Researcher: A phenylalanine sits at the centre of this site, with a tryptophan close by and several arginines around the rim. The target is a GNAT family N-acetyltransferase from Nocardioidaceae, possibly just one domain of it, and the binder is a 92-residue minibinder.

Target sequence: MHAVRFAEEADLPLLAGIEDEGDQLVVDLIGPSGFEAPSTGQWRDAQPGFLLVAGRPPVGFAHVLEEDGSAHLEQLVVRPAEQRRGVGRELVEAACEEALRRGHSRLTLTTYRDVSFNRPWYERLGFTVVDQPTGVLARHVEAERKYAVHAARVAMARG

Starting binder: MTEEELQEYLEISDELIEEQYEYVKRIDKIDNEEGGDQEEADALMKELMKVVAVSMVASYVIIENADPKELKKYQEKLYEVEVKVAEVYDDN

Computed backbone of the complex, before any changes:
Amino acid sequence: MHAVRFAEEADLPLLAGIEDEGDQLVVDLIGPSGFEAPSTGQWRDAQPGFLLVAGRPPVGFAHVLEEDGSAHLEQLVVRPAEQRRGVGRELVEAACEEALRRGHSRLTLTTYRDVSFNRPWYERLGFTVVDQPTGVLARHVEAERKYAVHAARVAMARG
Amino acid sequence: MTEEELQEYLEISDELIEEQYEYVKRIDKIDNEEGGDQEEADALMKELMKVVAVSMVASYVIIENADPKELKKYQEKLYEVEVKVAEVYDDN
């Protein structure tokens, strides 16, 4: 059982490694091209928004960016060994709850549309596709166009 | 890419989709059994994730090369199994 909580300074150095662990299978199969190195926990902590972790030491995290009255889930990751334990669900639920507590009407994200089970997984969590994103969400979609060559992405929201 | 090469990728993808359904079925059975062996379910999930990763690679090729009609059929089949993978990925 892994309690969800706000990240603390000691957690920050561990977060990039959790993200790397999750990416390794795809990197082993197709190489690192097209994948960026994970952002550091220090960078995430420095951004406007909030950073949740599960467990002590952390086995997963959710990073929400705040901009212009919007809340956007920038990253959600759970160590492969801790998947199927409800950790990802608890992180998302806590992120949505905290976004509402902060006065946001919804939580947005982007994810793979077709090539992985990500979209149906978020649909099970109450997210729906946003066909014509505007504002901050549109800017996130635009910023991600450099990754779109092999894997179309979709904007989604809950709230 | 030639039409023959594309058909080979589609056939490979179909096999990978069937493998995903088989892993999903096995994991689902363990999840719904009283006293099901969670270590076995976790091991099966790791194998399923390998199949998903290989399927992602095939999908990159198919997406870039299939005509719109064939691509739509492929994406529908892929989404159907992805719904099932998402269900067992989440369960414990």
């Amino acid at each position: 059982m892994h309690a969800v909580r706000f990240a603390e300074e000691a957690d920050l150095p561990l977060l990039a490694g959790i993200e790397d662990e999750g990416d390794q299978l795809v990197v082993d199969l197709i190489g690192p091209s097209g994948f960026e190195a994970p952002s550091t926990g220090q960078w995430r902590d420095a951004q406007p928004g909030f950073l949740l972790v599960a467990g002590r030491p952390p086995v997963g995290f959710a990073h929400v960016l705040e901009e212009d009255g919007s809340a956007h889930l920038e990253q959600l990751v759970v160590r492969p060994a801790e998947q199927r334990r409800g950790v990802g669900r608890e992180l998302v639920e806590a992120a949505c709850e905290e976004a509402l507590r902060r006065g946001h009407s919804r939580l947005t994200l982007t994810t793979y549309r077709d090539v992985s089970f990500n979209r149906p997984w978020y649909e099970r969590l109450g997210f729906t596709v946003v066909d014509q994103p505007t504002g901050v969400l549109a800017r996130h979609v635009e910023a991600e166009r450099k990754y779109a060559v092999h894997a179309a992405r979709v904007a989604m929201a809950r709230g | 890419m030639t039409e023959e090469e594309l058909q080979e990728y589609l056939e490979i993808s179909d096999e990978l989709i069937e493998e995903q359904y088989e892993y999903v079925k096995r994991i689902d059975k363990i999840d719904n059994e009283e006293g099901g062996d969670q270590e076995e379910a976790d091991a099966l999930m790791k194998e399923l994730m390998k199949v998903v990763a290989v399927s992602m690679v095939a999908s990159y090729v198919i997406i870039e090369n299939a005509d719109p009609k064939e691509l739509k059929k492929y994406q529908e089949k892929l989404y159907e199994v992805e719904v099932k993978v998402a269900e067992v990925y989440d369960d414990n």

Modeller: Every structure and binding change here comes from computation, with nothing measured at the bench. That phenylalanine is the target's F117, and the tryptophan is W121. The binder meets the site mainly with its second and third helices. Each variant is compared with the working design, the best so far.

Researcher: Take I27E, in the binder's first helix, where the isoleucine only grazes the target's R84. Which binds more strongly, the variant or the working design?

Modeller: The working design is predicted to bind far more strongly. E27 forms a salt bridge with R84, but the binder shifts. Although contacts appear elsewhere, its D42 loses salt bridges to the target's R84 and R85, and its M45 leaves R84. The new charge pair probably displaces a better arrangement.

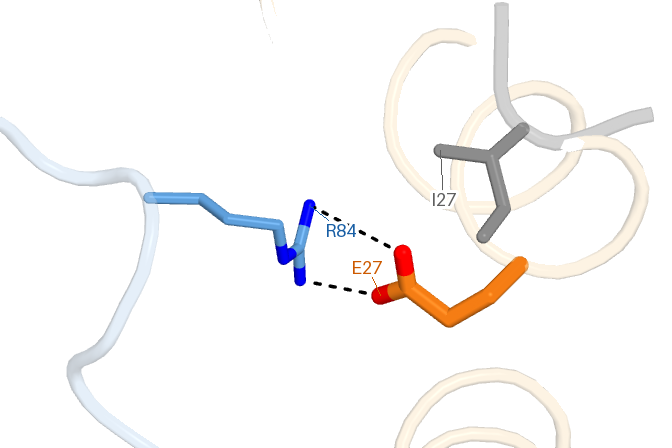
I27E beside the target's R84, with the old side chain in gray, the new one in orange and target residues in blue. Dashes in these pictures mark polar contacts in a single prediction; the text goes by what most predictions agree on, which may be fewer bonds.

Researcher: A53 in the second helix rests against the target's L25, and A86 in the third against its F117, P120 and W121. Does A53W with A86M help or hurt?

Modeller: It hurts badly in the prediction, and the complex has no reliable pose. Both edits put bulk where an alanine lies close to the target, so crowding is plausible, but neither can be blamed individually.

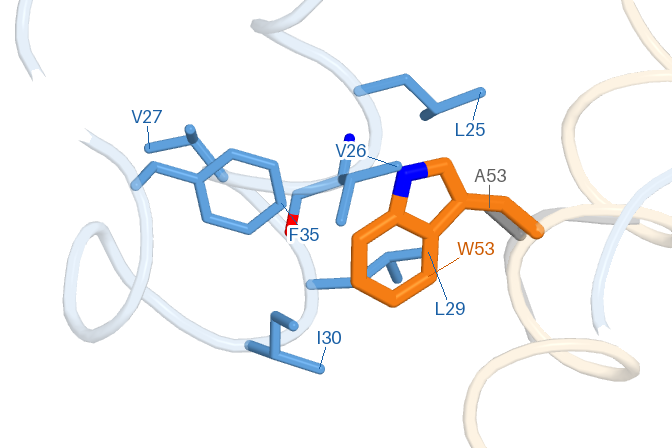
A53W overlaid on the working design's pose, near the target's L25, V26, L29 and I30.

Researcher: M56, in the second helix, lies against the target's V115 and S116. What's the verdict on M56A?

Modeller: Indifferent, with no real change in predicted binding. A56 still touches V115. The binder's I63 picks up the target's D114, while its V54 and Y60 lose contact with L29 and V115 respectively. The methionine's length seems dispensable here, and the working design stays.

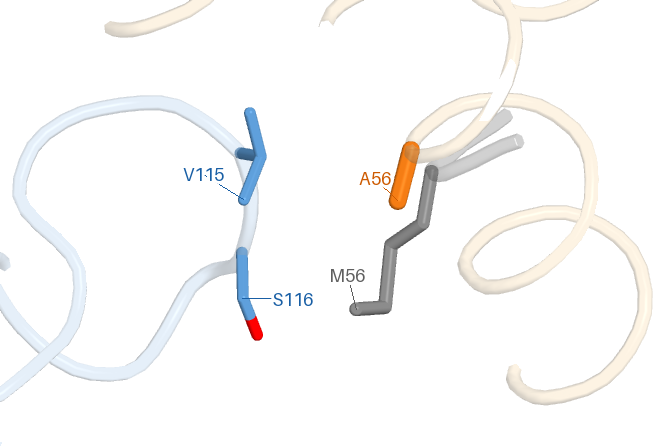
M56A with the target's V115 and S116.

Researcher: Next, M56T with Y89W. The methionine touches V115 and S116 as before, while Y89, at the end of the third helix, hydrogen-bonds to the target's Q83 and packs against Q83, F117 and W121. Is this variant at least as good as the working design?

Modeller: No, it is predicted to fall short. T56 touches V115, and W89 keeps the tyrosine's partners and hydrogen bond, so the contacts explain little. Threonine's branching may suit the helix poorly, or the larger ring may fit less well.

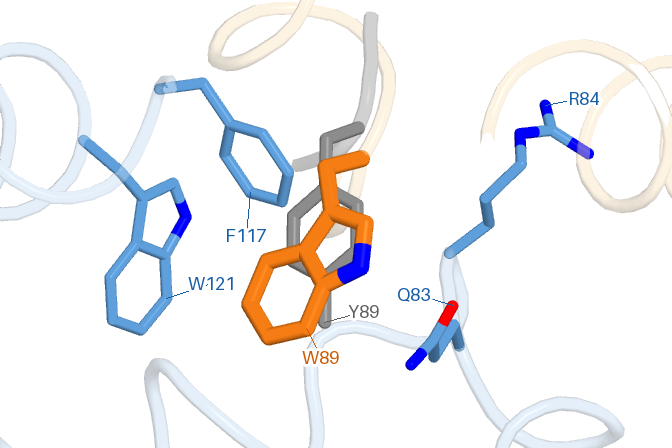
Y89W among the target's Q83, R84, F117 and W121.

Researcher: How does V88I with Y89R compare in affinity? The binder's V88 makes a backbone hydrogen bond to the target's R84, and Y89 lies against Q83, F117 and W121.

Modeller: Its predicted affinity falls far below the working design's, and no dependable pose emerges. Trading an aromatic ring for a positive charge near the target's arginines is the likelier problem, though the isoleucine may contribute.

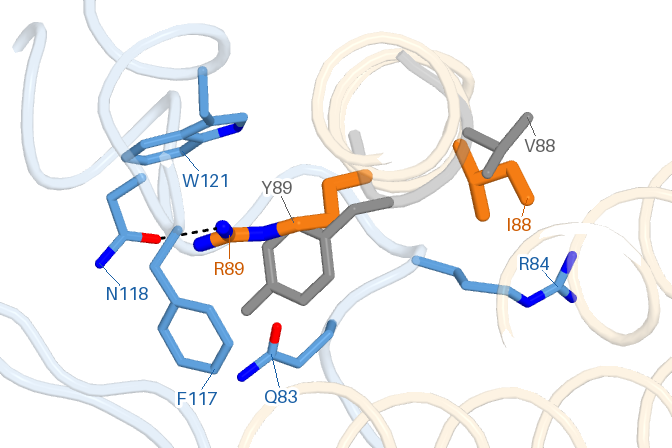
Y89R and V88I near the target's Q83, R84, F117 and W121.

Researcher: M45, in the second helix, leans on the target's R84. How does M45F rank against the working design?

Modeller: The variant appears stronger in the model. F45 packs against both Q83 and R84 of the target, although the binder's Y89 loses its hydrogen bond to Q83. A flat ring probably covers these long side chains better than methionine does. M45F joins the working design.

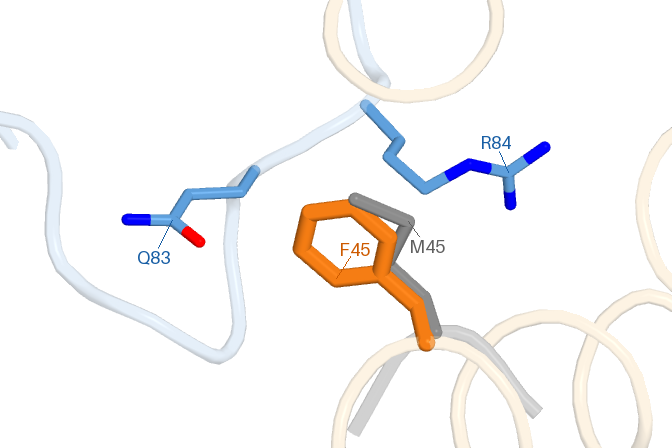
M45F beside the target's Q83 and R84.

Researcher: Q75, in the third helix, touches the target's D114 and hydrogen-bonds to it. Does Q75R help or hurt?

Modeller: It helps predicted binding. R75 keeps the packing and forms a salt bridge with D114, which apparently outweighs the like charge of the target's nearby R113. The binder's L78 also gains contact with D114, and its Y60 with the target's V149. Q75R is carried forward.

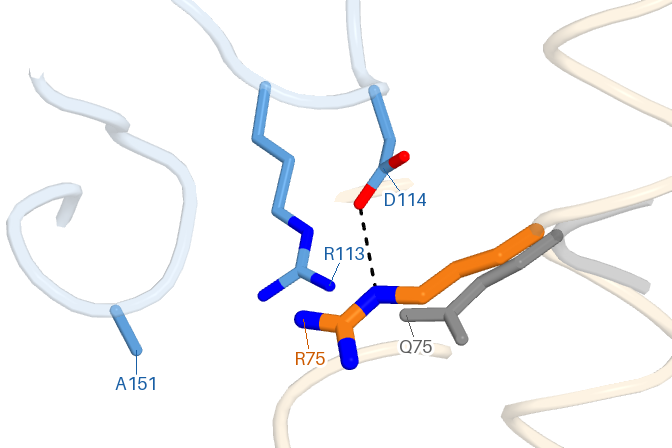
Q75R with the target's R113, D114 and A151.

Researcher: F45 now rests on the target's R84. What's the verdict on F45E?

Modeller: Unfavorable, with much weaker binding expected. E45 touches R84 but forms no salt bridge. The binder's V88 gains contact with R84, while its K50, L78 and Y89 lose the target's L25, D114 and W121 respectively. With phenylalanine ahead of methionine and glutamate well behind phenylalanine, this position seems to need nonpolar surface more than an opposite charge.

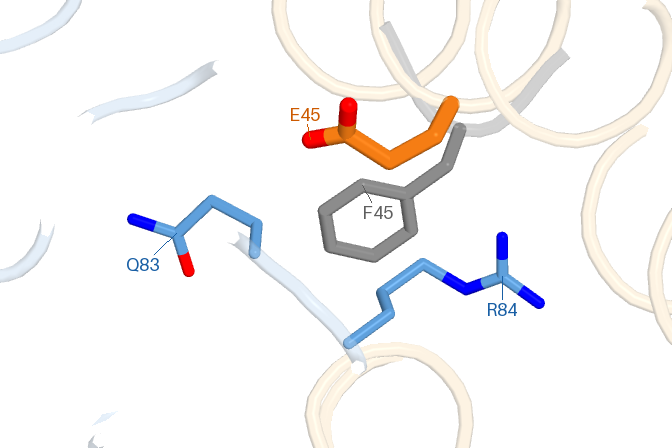
F45E next to the target's Q83 and R84.

Researcher: V54, in the second helix, just brushes the target's L29. Does V54L at least match the working design?

Modeller: Yes, it matches it in the prediction. The longer leucine packs against L29, but this contact at the edge of the site seems to add little. Valine stays.

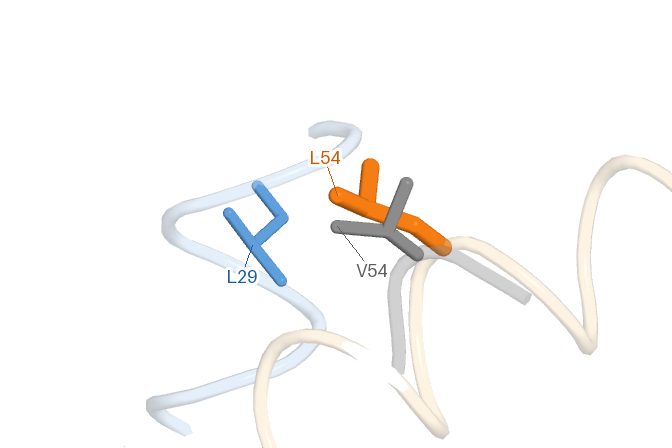
V54L beside the target's L29.

Researcher: How does M49W with D90W compare? M49, in the second helix, touches the target's F117. D90, in the binder's tail, forms salt bridges with the target's R89 and R124 and packs against W121 and R124.

Modeller: Its computed affinity falls far short. W49 reaches the target's L25 and V26 as well as F117, and W90 lies against R89 and W121, but the salt bridges at position 90 are gone. The binder's M56, L78 and A86 also lose the target's Y112, D114 and F117 respectively. Lost charge pairing, crowding or both could be responsible.

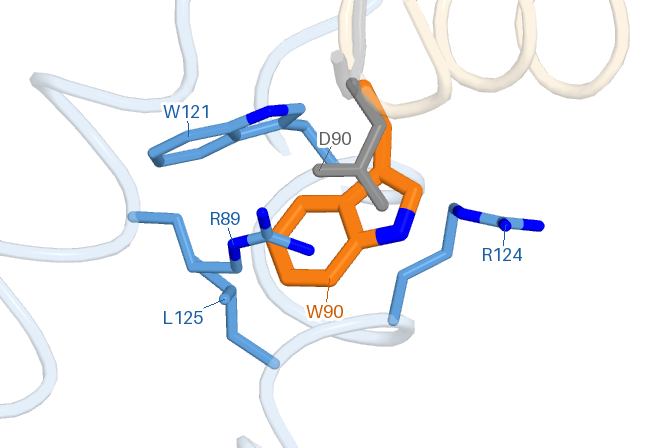
D90W among the target's R89, W121, R124 and L125.

Researcher: In the working design, M56 now reaches the target's V26, Y112, V115 and S116. Which binds more strongly, M56I or the working design?

Modeller: The working design, by prediction. I56 only skims V115 and S116, and the binder's K50, Y60 and L78 lose the target's L25, V149 and D114 respectively. Since alanine is tolerated in an earlier design, shorter reach alone is an unlikely explanation. Isoleucine and threonine both branch next to the backbone, which may fit badly here, though threonine appears only alongside another edit.

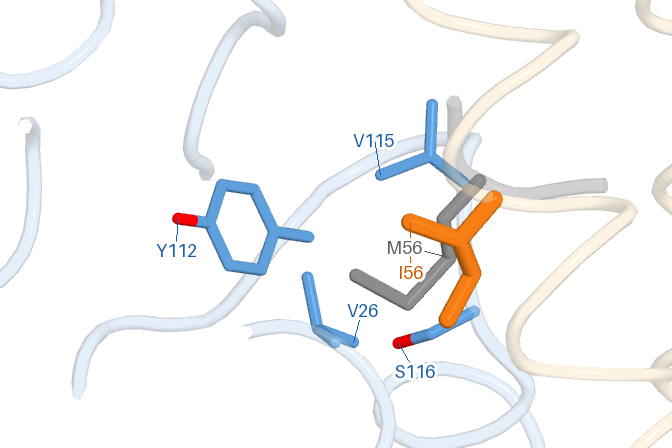
M56I with the target's V26, Y112, V115 and S116.

Researcher: Does V54K with E82H help or hurt? V54 brushes the target's L29, while E82, in the third helix, packs against its S116 and F117 and hydrogen-bonds to the S116 backbone.

Modeller: The pair is predicted to help. H82 hydrogen-bonds to the backbone of both D114 and S116 and packs against V115, S116 and F117. K54 lies against L29, while the binder's K50 loses the target's L25. Leucine at 54 also reaches L29 without benefit, which hints that the histidine matters more, but neither edit is isolated. Both enter the working design.

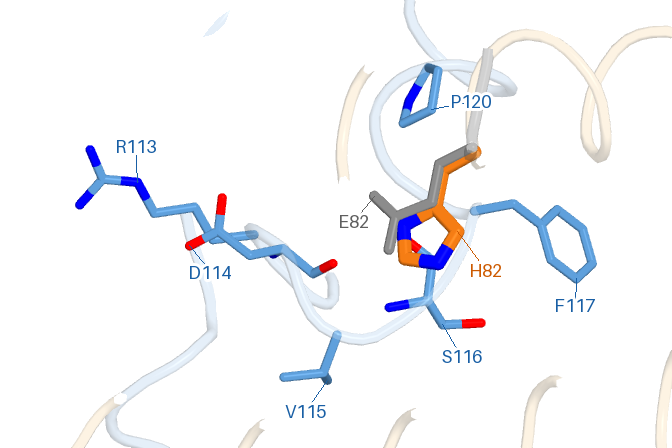
E82H near the target's D114, V115, S116 and F117.

Researcher: M49 still sits against the target's F117. What's the verdict on M49L?

Modeller: Indifferent, as modelled binding hardly changes. L49 keeps the F117 contact, and the binder's A53 takes over from K54 in touching the target's L29. Either medium-sized hydrophobic side chain seems adequate, and methionine stays.

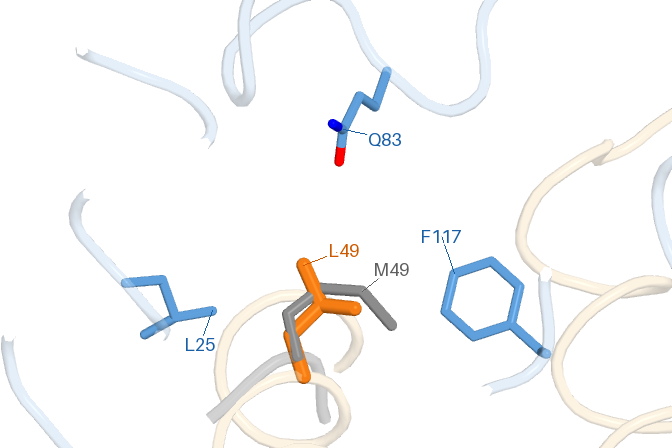
M49L with the target's L25, Q83 and F117.

Researcher: L78, in the third helix, packs against the target's D114. Is L78I at least as good as the working design?

Modeller: Yes, the two are predicted to be about level. I78 has only slight contact with D114, while the binder's K50, A53 and M56 gain the target's L25, L29 and S116 respectively. These small changes may cancel out. Leucine is kept.

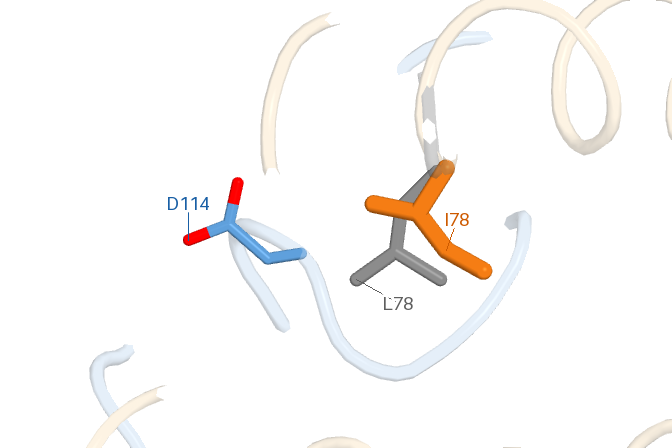
L78I beside the target's D114.

Researcher: A86 nestles against the target's F117, P120 and W121. How does A86K compare in affinity?

Modeller: It is predicted to fall far short, and the binder cannot be placed with confidence. A long, charged side chain probably has no room against those rings. The variant with methionine here also loses its pose, which fits a size limit, although it carries a second edit.

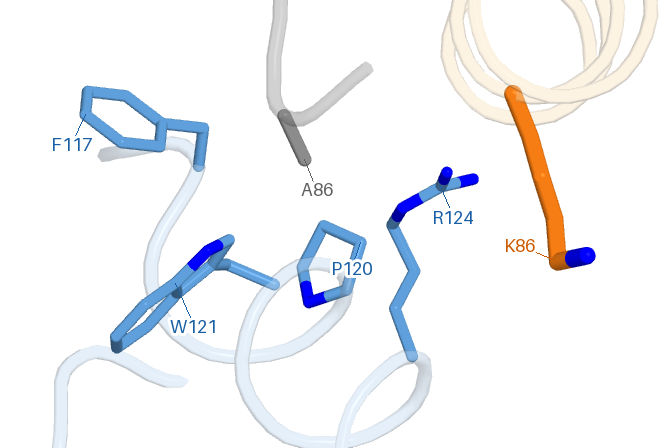
A86K overlaid on the working design's pose, among the target's F117, P120, W121 and R124.

Researcher: Which design is best overall?

Modeller: The one carrying M45F, V54K, Q75R and E82H. It is predicted to bind far better than the starting binder, with a confidently modelled interface.

Final binder: MTEEELQEYLEISDELIEEQYEYVKRIDKIDNEEGGDQEEADALFKELMKVVAKSMVASYVIIENADPKELKKYREKLYEVHVKVAEVYDDN

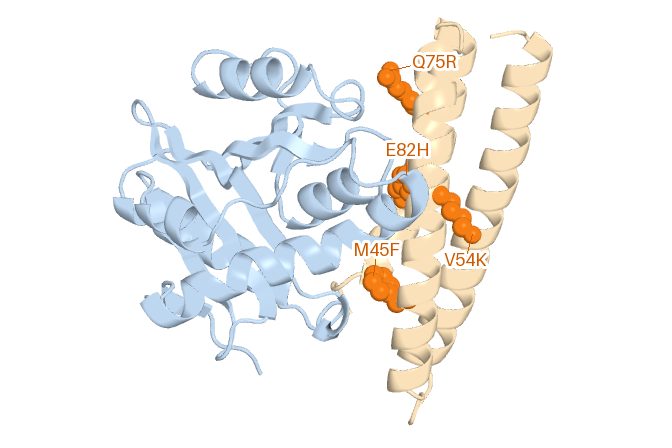
The whole final complex, with the target in pale blue, the binder in pale orange and the side chains that differ from the start as orange spheres.

Researcher: So what does this target want from a binder?

Modeller: The predictions favor close nonpolar packing around the target's F117, P120 and W121. On the binder, that means a small alanine at 86, methionine or leucine at 49, and tyrosine at 89, supported by V52, Y79, V83 and V85.

Around that core, they favor an aromatic ring at binder position 45 against the target's Q83 and R84, and arginine at 75 to pair with its D114. Histidine at 82 lies along the backbone from D114 to S116, though its benefit is seen only together with K54. The binder's acidic D31, D42 and D91 pair with the target's rim arginines and look worth keeping. Positions 54 and 78 tolerate conservative swaps.

The predictions argue against long side chains at binder position 86, isoleucine and perhaps threonine at 56, and glutamate at 27 or 45, even with an arginine close by. Tryptophan at 49, 53, 89 or 90 and arginine at 89 also look risky, although each appears only in a paired edit.